Researcher: This site mixes greasy side chains with polar and charged ones, spread over helices and loops. How does a nanobody cover the greasy parts while giving the polar groups partners to replace the water they lose? The target is a BTB domain-containing protein from Panagrolaimus, and the sequence may be just one domain of it.

Target: MFESNMKEAKENQMFITDFSHEIVEAAIKLCYHQNLTPSTLSVDNKMLLLLFFDKYDIQHPKEYIENLLIKEITSLNVCKLSNCAVVTNAKNLRQHCSNFLQQCLKAFVPISDFDNLDKDFAVHLLKNSFHHVSKTI

Starting nanobody: QVQLQESGGGLVQAGGSLRLSCAASAALSSFNEVGWYRQAPGKERAAAAAARSGGSTNAADSVKGRFTISRDNAKNTVYLQMNSLKPEDTAVYYCAALRYGSDVYFYWGQGTQVTVSS

Modelled complex:
Amino acid sequence: MFESNMKEAKENQMFITDFSHEIVEAAIKLCYHQNLTPSTLSVDNKMLLLLFFDKYDIQHPKEYIENLLIKEITSLNVCKLSNCAVVTNAKNLRQHCSNFLQQCLKAFVPISDFDNLDKDFAVHLLKNSFHHVSKTI
Amino acid sequence: QVQLQESGGGLVQAGGSLRLSCAASAALSSFNEVGWYRQAPGKERAAAAAARSGGSTNAADSVKGRFTISRDNAKNTVYLQMNSLKPEDTAVYYCAALRYGSDVYFYWGQGTQVTVSS
């Protein structure tokens, strides 16, 4: 199944118009574990890879990119990463972004592009802050 | 208790470069995130660049490709390399650091003025 999905993606590389040749080539390399380049790819390119693997239902590379993106969460990109996690149904990334934002609320950390955060995600985040009582406090 | 001290600001012509420094009184590895914020006249303070303790970095879209955040853990110093400066980059630049675990703390520096003339 995994190898079959990768052969289909590779054969369709010439017909894939949603993603640049660079992104498709990186996706193929990641699927074969031939070249891991997490430090050389931008966060934006990693999000494009997450979209690619979600679109073509390629689960192991999707989880790998998700875990790389978790390590890149900052107050500057967390809203964009949260939105990406919602669109791609990346549950682990989504939870880590939520946890990061809750910590930022406690410290009044300025968060970039908060107005662009997915509204349902933002409402759930706010509800958790009102109703969630930390057991460590 | 943590102190952040910025330096390297000044007057520069458009198209020029500056490198800001931020000396921290604590090990940089003790922060979950360090970053640079800026406040232009009449504007809210906004993030320009950020770095995680693991070395991952990012920059705001308005400065992406022009500004690079870096760190020297041995010197407990965070840098902002600013290239291809524009008059719109004129602002007070603040070093900031975030530390969290059971408690959450956000620290600001005093700020350093950067003025970009046309």
């Amino acid at each position: 199944m995994f190898e079959s999905n990768m052969k289909e993606a590779k054969e369709n590389q010439m017909f894939i118009t949603d993603f640049s040749h660079e992104i498709v080539e990186a996706a193929i390399k990641l699927c074969y574990h031939q070249n891991l380049t997490p430090s050389t790819l931008s966060v934006d390119n990693k999000m494009l890879l997450l979209l690619f693997f979600d679109k073509y239902d390629i689960q192991h590379p999707k989880e790998y990119i998700e875990n790389l993106l978790i390590k890149e969460i900052t107050s500057l990109n967390v809203c964009k990463l949260s939105n990406c996690a919602v669109v791609t149904n990346a549950k682990n990334l989504r939870q880590h972004c939520s946890n990061f934002l809750q910590q930022c609320l406690k410290a009044f950390v300025p968060i970039s592009d908060f107005d662009n955060l997915d509204k349902d995600f933002a409402v759930h985040l706010l509800k958790n802050s009102f109703h969630h009582v930390s057991k460590t406090i | 208790q943590v102190q952040l001290q910025e330096s390297g600001g000044g007057l520069v012509q458009a198209g020029g470069s500056l490198r800001l420094s931020c000396a921290a009184s604590a090990a940089l590895s003790s922060f979950n995130e360090v970053g640079w914020y800026r406040q232009a006249p009449g504007k809210e303070r906004a993030a320009a660049a950020a770095a995680r303790s693991g070395g991952s970095t990012n920059a705001a879209d308005s400065v992406k490709g022009r500004f690079t955040i870096s760190r020297d853990n041995a010197k407990n110093t965070v840098y902002l390399q600013m290239n291809s400066l524009k008059p719109e980059d004129t602002a007070v630049y603040y070093c900031a650091a975030l530390r969290y675990g059971s408690d959450v703390y956000f620290y600001w520096g005093q700020g350093t003025q950067v003025t970009v003339s046309s």

Modeller: Every structure and outcome here is computed, by comparing predicted interfaces, and none is measured. Numbering runs sequentially along each chain, without an antibody scheme. At the start, CDR1, CDR2 and part of the nanobody's framework meet the target's stretch from Lys71 to Leu76, while CDR3 lies along its Phe100 to Pro110. We compare each variant with the parent, the best design so far.

Researcher: Take Tyr100→His/Phe106→Leu in CDR3. The tyrosine rests against target Phe100 and Gln103, and the phenylalanine against target Val109 and Pro110. What happens?

Modeller: The calculation is essentially indifferent, so the parent stays. His100 keeps both neighbours and adds a hydrogen bond to Gln103. Leu106 reaches Val109 but not Pro110, and binder Val104 loses touch with target Lys106. A polar gain may offset lost packing.

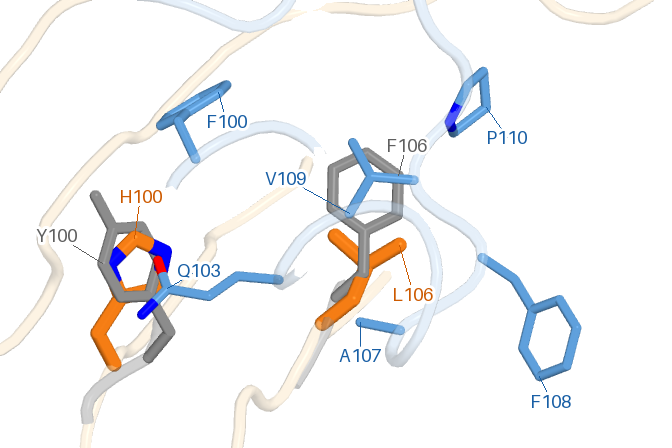
Tyr100→His/Phe106→Leu near target Phe100, Gln103, Val109 and Pro110, with old side chains gray, new ones orange and target residues blue. Only one of the repeated predictions is pictured each time, with dashes for its possible hydrogen bonds; the text follows the consensus of the predictions, so the two can differ.

Researcher: What about Ser56→Glu/Leu98→Ile? Ser56 in CDR2 touches target Glu72, and Leu98 in CDR3 touches target Phe100.

Modeller: That pair is disfavored, and the model no longer places the nanobody with confidence. Glu56 could be repelled by Glu72, or isoleucine's branch near the backbone could fit poorly at 98, but neither is tested alone.

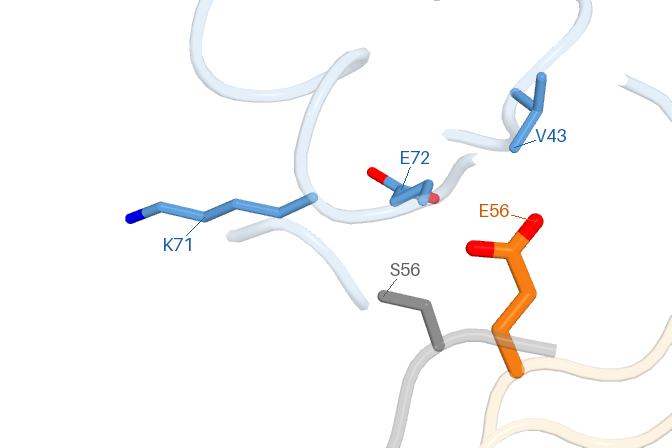
Ser56→Glu with target Val43, Lys71 and Glu72.

Researcher: And Leu98→Tyr/Tyr105→Leu? That replaces the same leucine beside target Phe100, along with a CDR3 tyrosine that has no consistent target contact.

Modeller: The calculation strongly disfavors it, and no reliable binding arrangement emerges. A tyrosine may be too bulky at 98, or Tyr105 may support the loop's shape.

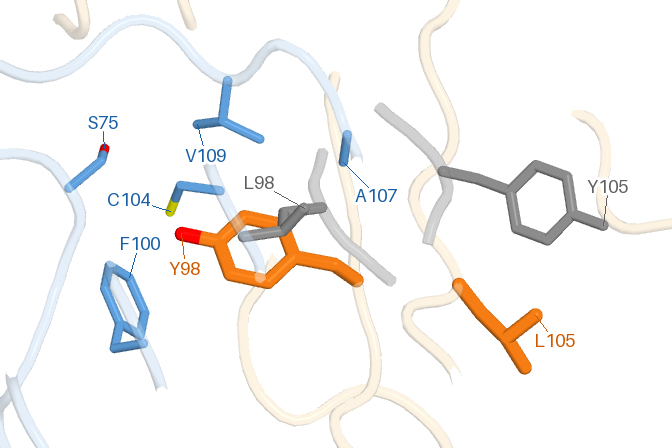
Leu98→Tyr/Tyr105→Leu with target Phe100, Cys104, Ala107 and Val109.

Researcher: Binder Asp103, also in CDR3, has no steady partner on the target. How does Asp103→Ser fare?

Modeller: It too is strongly disfavored, leaving the docking uncertain. The parent's contacts don't explain this. The aspartate might organize the loop or supply a useful charge, so a residue without contacts isn't necessarily free to change.

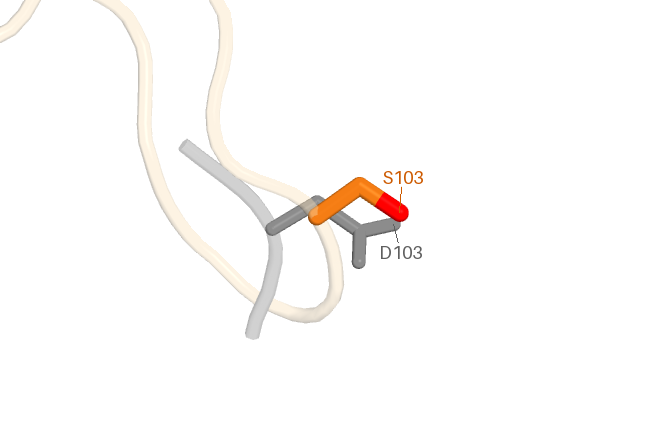
Asp103→Ser, with no target residue near enough to be drawn.

Researcher: What does Tyr100→Arg do, replacing the binder ring that lies against target Phe100 and Gln103?

Modeller: This mutation is favored by the calculation, and the variant becomes the parent. Yet Arg100 settles on no target residue, and binder Val104 loses its contact with target Lys106. The contacts offer no explanation for the gain, though a flexible, charged side chain may suit a partly exposed position.

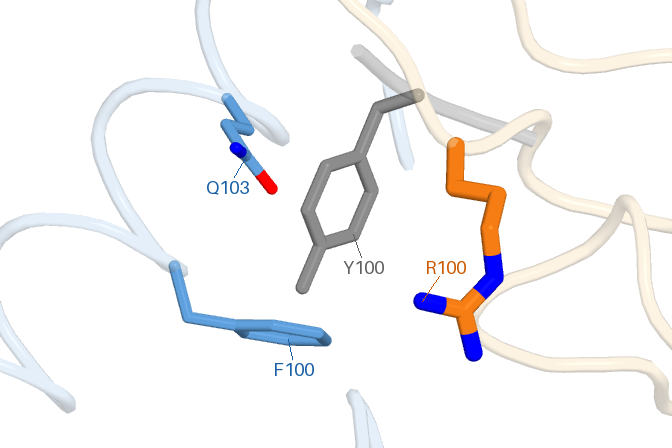
Tyr100→Arg beside target Phe100 and Gln103.

Researcher: With Arg100 in place, consider Ala59→Gly. This CDR2 alanine only grazes target Leu76.

Modeller: It is disfavored. Gly59 grazes Leu76 just as the alanine does, so the cost may lie within the nanobody, where glycine would loosen the backbone.

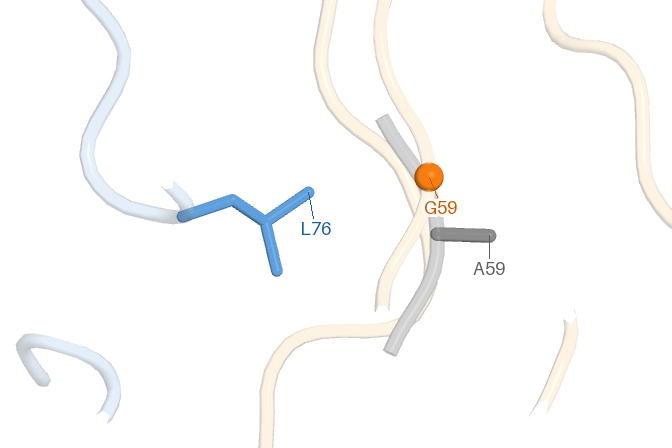
Ala59→Gly near target Leu76.

Researcher: How about Asn58→Gln/Ala59→Tyr? Besides that alanine, it changes a CDR2 asparagine that hydrogen-bonds to target Thr74 and lies against Thr74 and Leu76.

Modeller: The calculation disfavors the combination. Gln58 still touches both residues, but its hydrogen bond goes to target Asn77 instead, and Tyr59 gains nothing against Leu76. Binder Glu33 also loses packing with target Ser75, as does binder Ser56 with Glu72. The longer amide may shift the fit, although the tyrosine could equally be responsible.

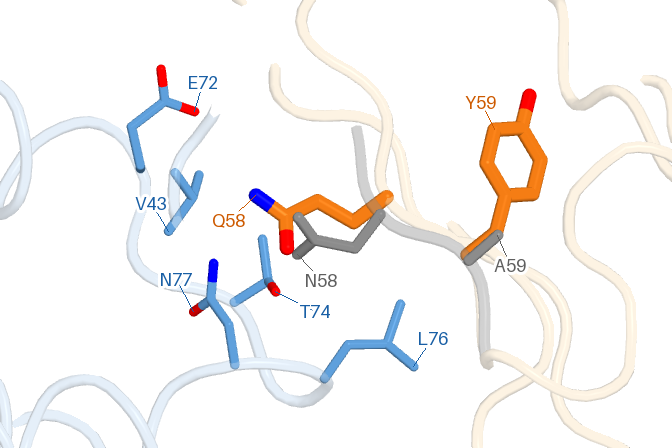
Asn58→Gln/Ala59→Tyr with target Thr74, Leu76 and Asn77.

Researcher: Next is Ala50→Phe/Tyr105→Asn. Ala50 in CDR2 sits against target Leu76, and in this parent Tyr105 just brushes target Ala107.

Modeller: This variant is disfavored. Neither new side chain holds a target contact. Binder Arg100 picks up target Phe100, but binder Glu33 and Ser56 lose the same packing as before. A phenyl ring may be too large for the space by Leu76, though removing Tyr105 could also contribute.

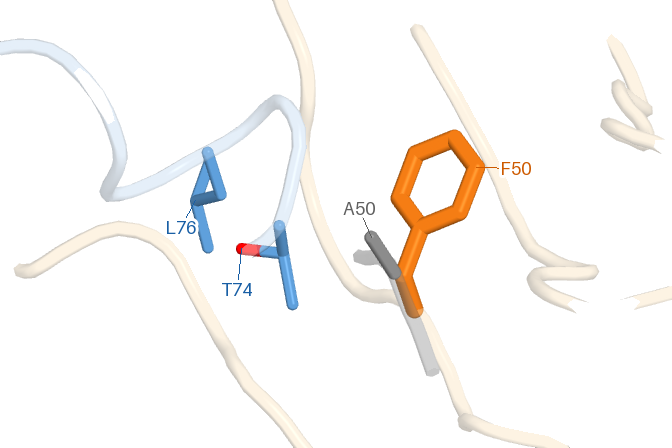
Ala50→Phe beside target Thr74 and Leu76.

Researcher: And Glu33→Tyr/Asn58→Leu? Glu33 in CDR1 touches target Thr74 and Ser75, hydrogen-bonding to the serine's backbone and side chain. Asn58 bonds to Thr74 and touches Leu76.

Modeller: The pair is heavily disfavored by the calculation, with no trustworthy pose. Both mutations remove hydrogen-bonding groups fitted to the same target loop, plausibly leaving its hydroxyls and backbone covered but unpartnered. Their separate shares are unknown.

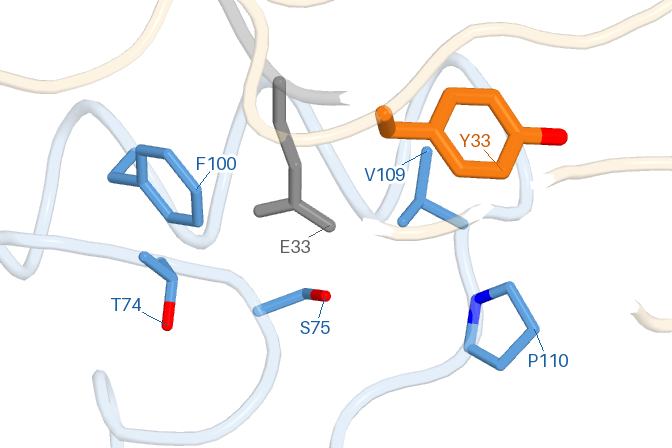
Glu33→Tyr with target Thr74, Ser75, Phe100, Val109 and Pro110.

Researcher: What about Ala59→Phe alone, at the binder position that skims target Leu76?

Modeller: It is disfavored as well. The ring makes no more of Leu76 than the methyl does. With glycine, tyrosine and phenylalanine all in disfavored variants, I infer that alanine suits the local structure and extra bulk finds little to cover.

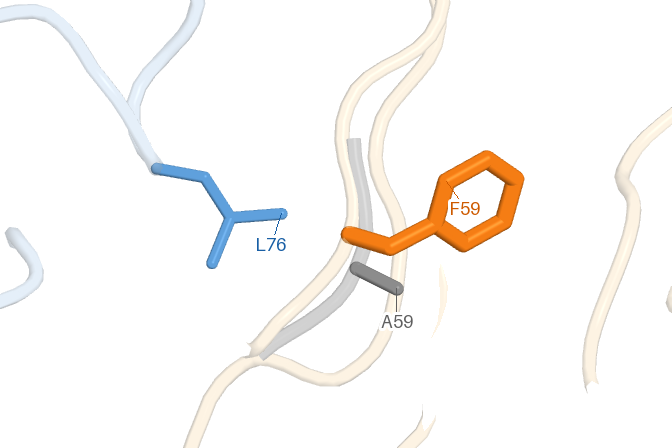
Ala59→Phe near target Leu76.

Researcher: Now Ala50→Val/Val104→Ile. Ala50 meets target Leu76, while Val104 in CDR3 meets target Gln103 and Ala107.

Modeller: The calculation favors this variant, and both mutations pass into the parent. Val50 touches Thr74 as well as Leu76, and Ile104 extends its contacts to target Phe100 and Cys104. Binder Arg100 now lies against Phe100 and Gln103 and hydrogen-bonds to the latter. Against that, binder Tyr37 loses a hydrogen bond to the backbone of target Pro110, and Glu33 and Ser56 lose some packing. Modest aliphatic growth probably fills gaps without crowding, though the credit belongs to the pair.

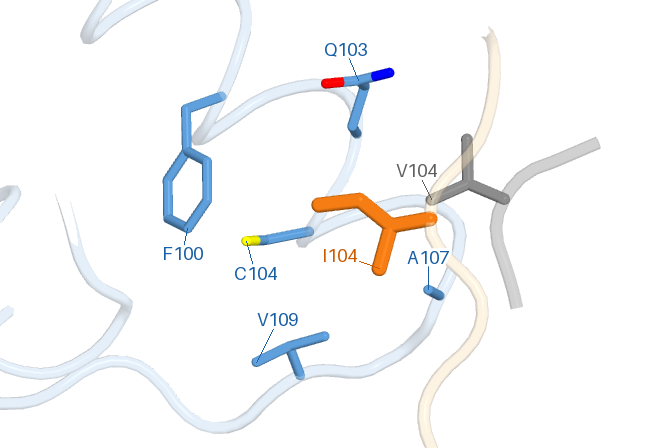
Val104→Ile among target Phe100, Gln103, Cys104, Ala107 and Val109.

Researcher: From there, what of Leu98→Met/Phe106→Ile? Binder Leu98 now touches target Phe100 and Val109, and binder Phe106 touches Val109 and Pro110.

Modeller: It is favored, giving a new parent. Met98 keeps both neighbours, Ile106 keeps only Val109, and binder Asn58 loses some packing against target Asn77. Since no contacts are added, the reason is unclear. Flexible methionine and a smaller neighbour may fit more comfortably around Val109.

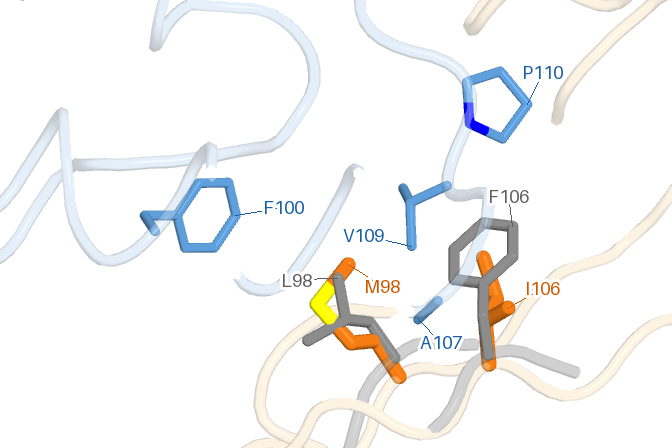
Leu98→Met/Phe106→Ile with target Phe100, Ala107, Val109 and Pro110.

Researcher: Consider Glu33→Gln/Arg100→Ser. The binder's glutamate touches target Thr74 and bonds to Ser75, and its arginine touches target Phe100 and bonds to Gln103.

Modeller: The calculation disfavors that. Gln33 preserves the hydrogen bonds to Ser75 but leaves Thr74, and Ser100 has no lasting contact. Binder Gly101 loses its backbone hydrogen bond to Gln103, and framework Lys64 loses its salt bridge to target Asp44, while also moving away from the like-charged Lys80. Serine is probably too short to reach the helix, but losing the charge at 33 may matter too.

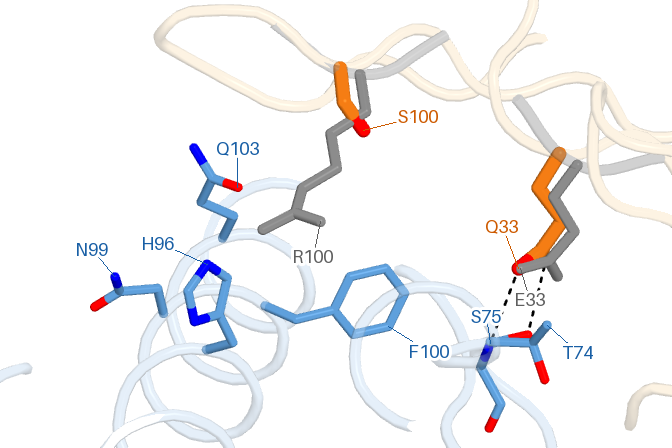
Glu33→Gln/Arg100→Ser with target Thr74, Ser75, Phe100 and Gln103.

Researcher: And Met98→Pro, where the binder's methionine spans target Phe100 and Val109?

Modeller: That is strongly disfavored. Pro98 touches only Val109, and binder Arg100 loses both its contact with Phe100 and its hydrogen bond to Gln103. Proline has little reach and lacks a backbone NH, so it likely uncovers Phe100 and distorts the base of CDR3.

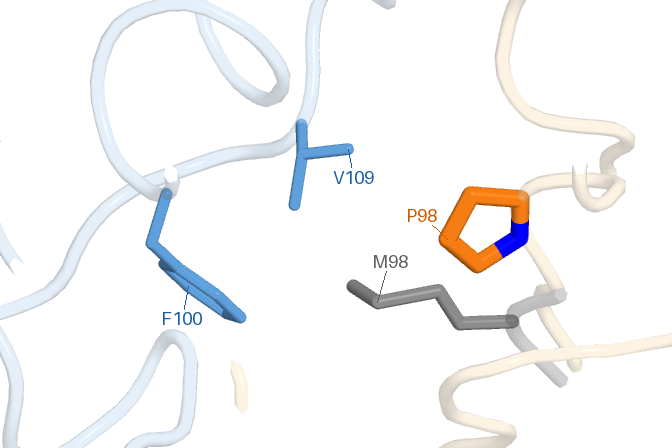
Met98→Pro with target Phe100 and Val109.

Researcher: What about Asn58→Gly/Ser102→Tyr? Asn58 now hydrogen-bonds to target Thr74 and Asn77 and touches Leu76. Ser102 in CDR3 bonds through its backbone to target Gln103.

Modeller: The calculation has no real preference, and the parent is kept. Gly58 gives up those hydrogen bonds and hardly reaches Leu76. Tyr102 retains the backbone bond, which needs no particular side chain. Either Asn58 matters less than its contacts suggest, or the tyrosine compensates in a way the contacts don't show.

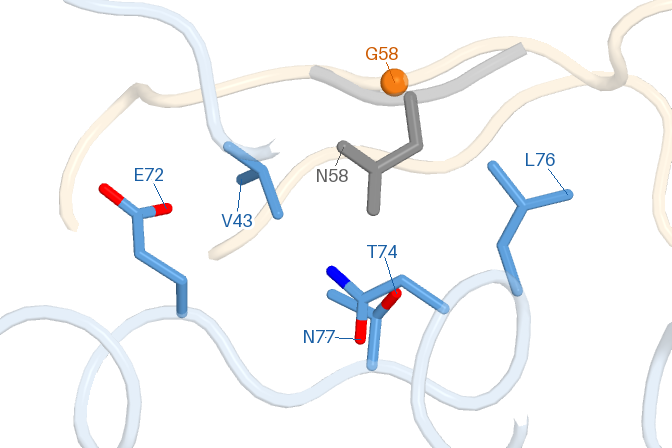
Asn58→Gly with target Thr74, Leu76 and Asn77.

Researcher: Which design comes out best overall?

Modeller: The one carrying Ala50→Val/Leu98→Met/Tyr100→Arg/Val104→Ile/Phe106→Ile. It is strongly favored over the start, and its predicted interface is confident. In it, binder Asp103 forms a salt bridge with target Lys106, a possible clue to the earlier sensitivity at that position.

Final nanobody: QVQLQESGGGLVQAGGSLRLSCAASAALSSFNEVGWYRQAPGKERAAAAVARSGGSTNAADSVKGRFTISRDNAKNTVYLQMNSLKPEDTAVYYCAAMRRGSDIYIYWGQGTQVTVSS

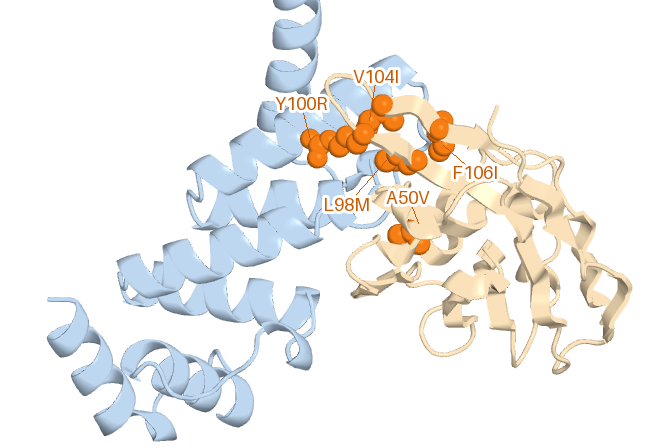
The whole final complex, with the target pale blue, the binder pale orange and side chains that differ from the start as orange spheres.

Researcher: So what does this target want from a binder?

Modeller: Around target Phe100, Cys104, Ala107 and Val109, the predictions favor medium-sized nonpolar side chains, here binder Met98, Ile104 and Ile106, with framework Tyr37 and Trp108 against target Pro110. They favor a polar border beside that patch, where binder Arg100 and the backbone of Gly101 and Ser102 bond to target Gln103, and binder Asp103 faces Lys106.

At the target's Thr74 to Leu76 loop, the favored design uses small hydrophobes, binder Ala47 and Val50, against Leu76, and hydrogen-bonding groups, binder Glu33 and Tyr37, at Ser75. Binder Arg52 bonds to the backbone of target Lys71, and binder Lys64 pairs with target Asp44. Binder Asn58 adds hydrogen bonds but may be replaceable.

The predictions argue against proline at binder position 98, serine at 103, and glycine or an aromatic ring at 59. Less certainly, since those mutations come in pairs, they discourage large rings at 33, 50 and 98, an acid at 56, and a short side chain at 100.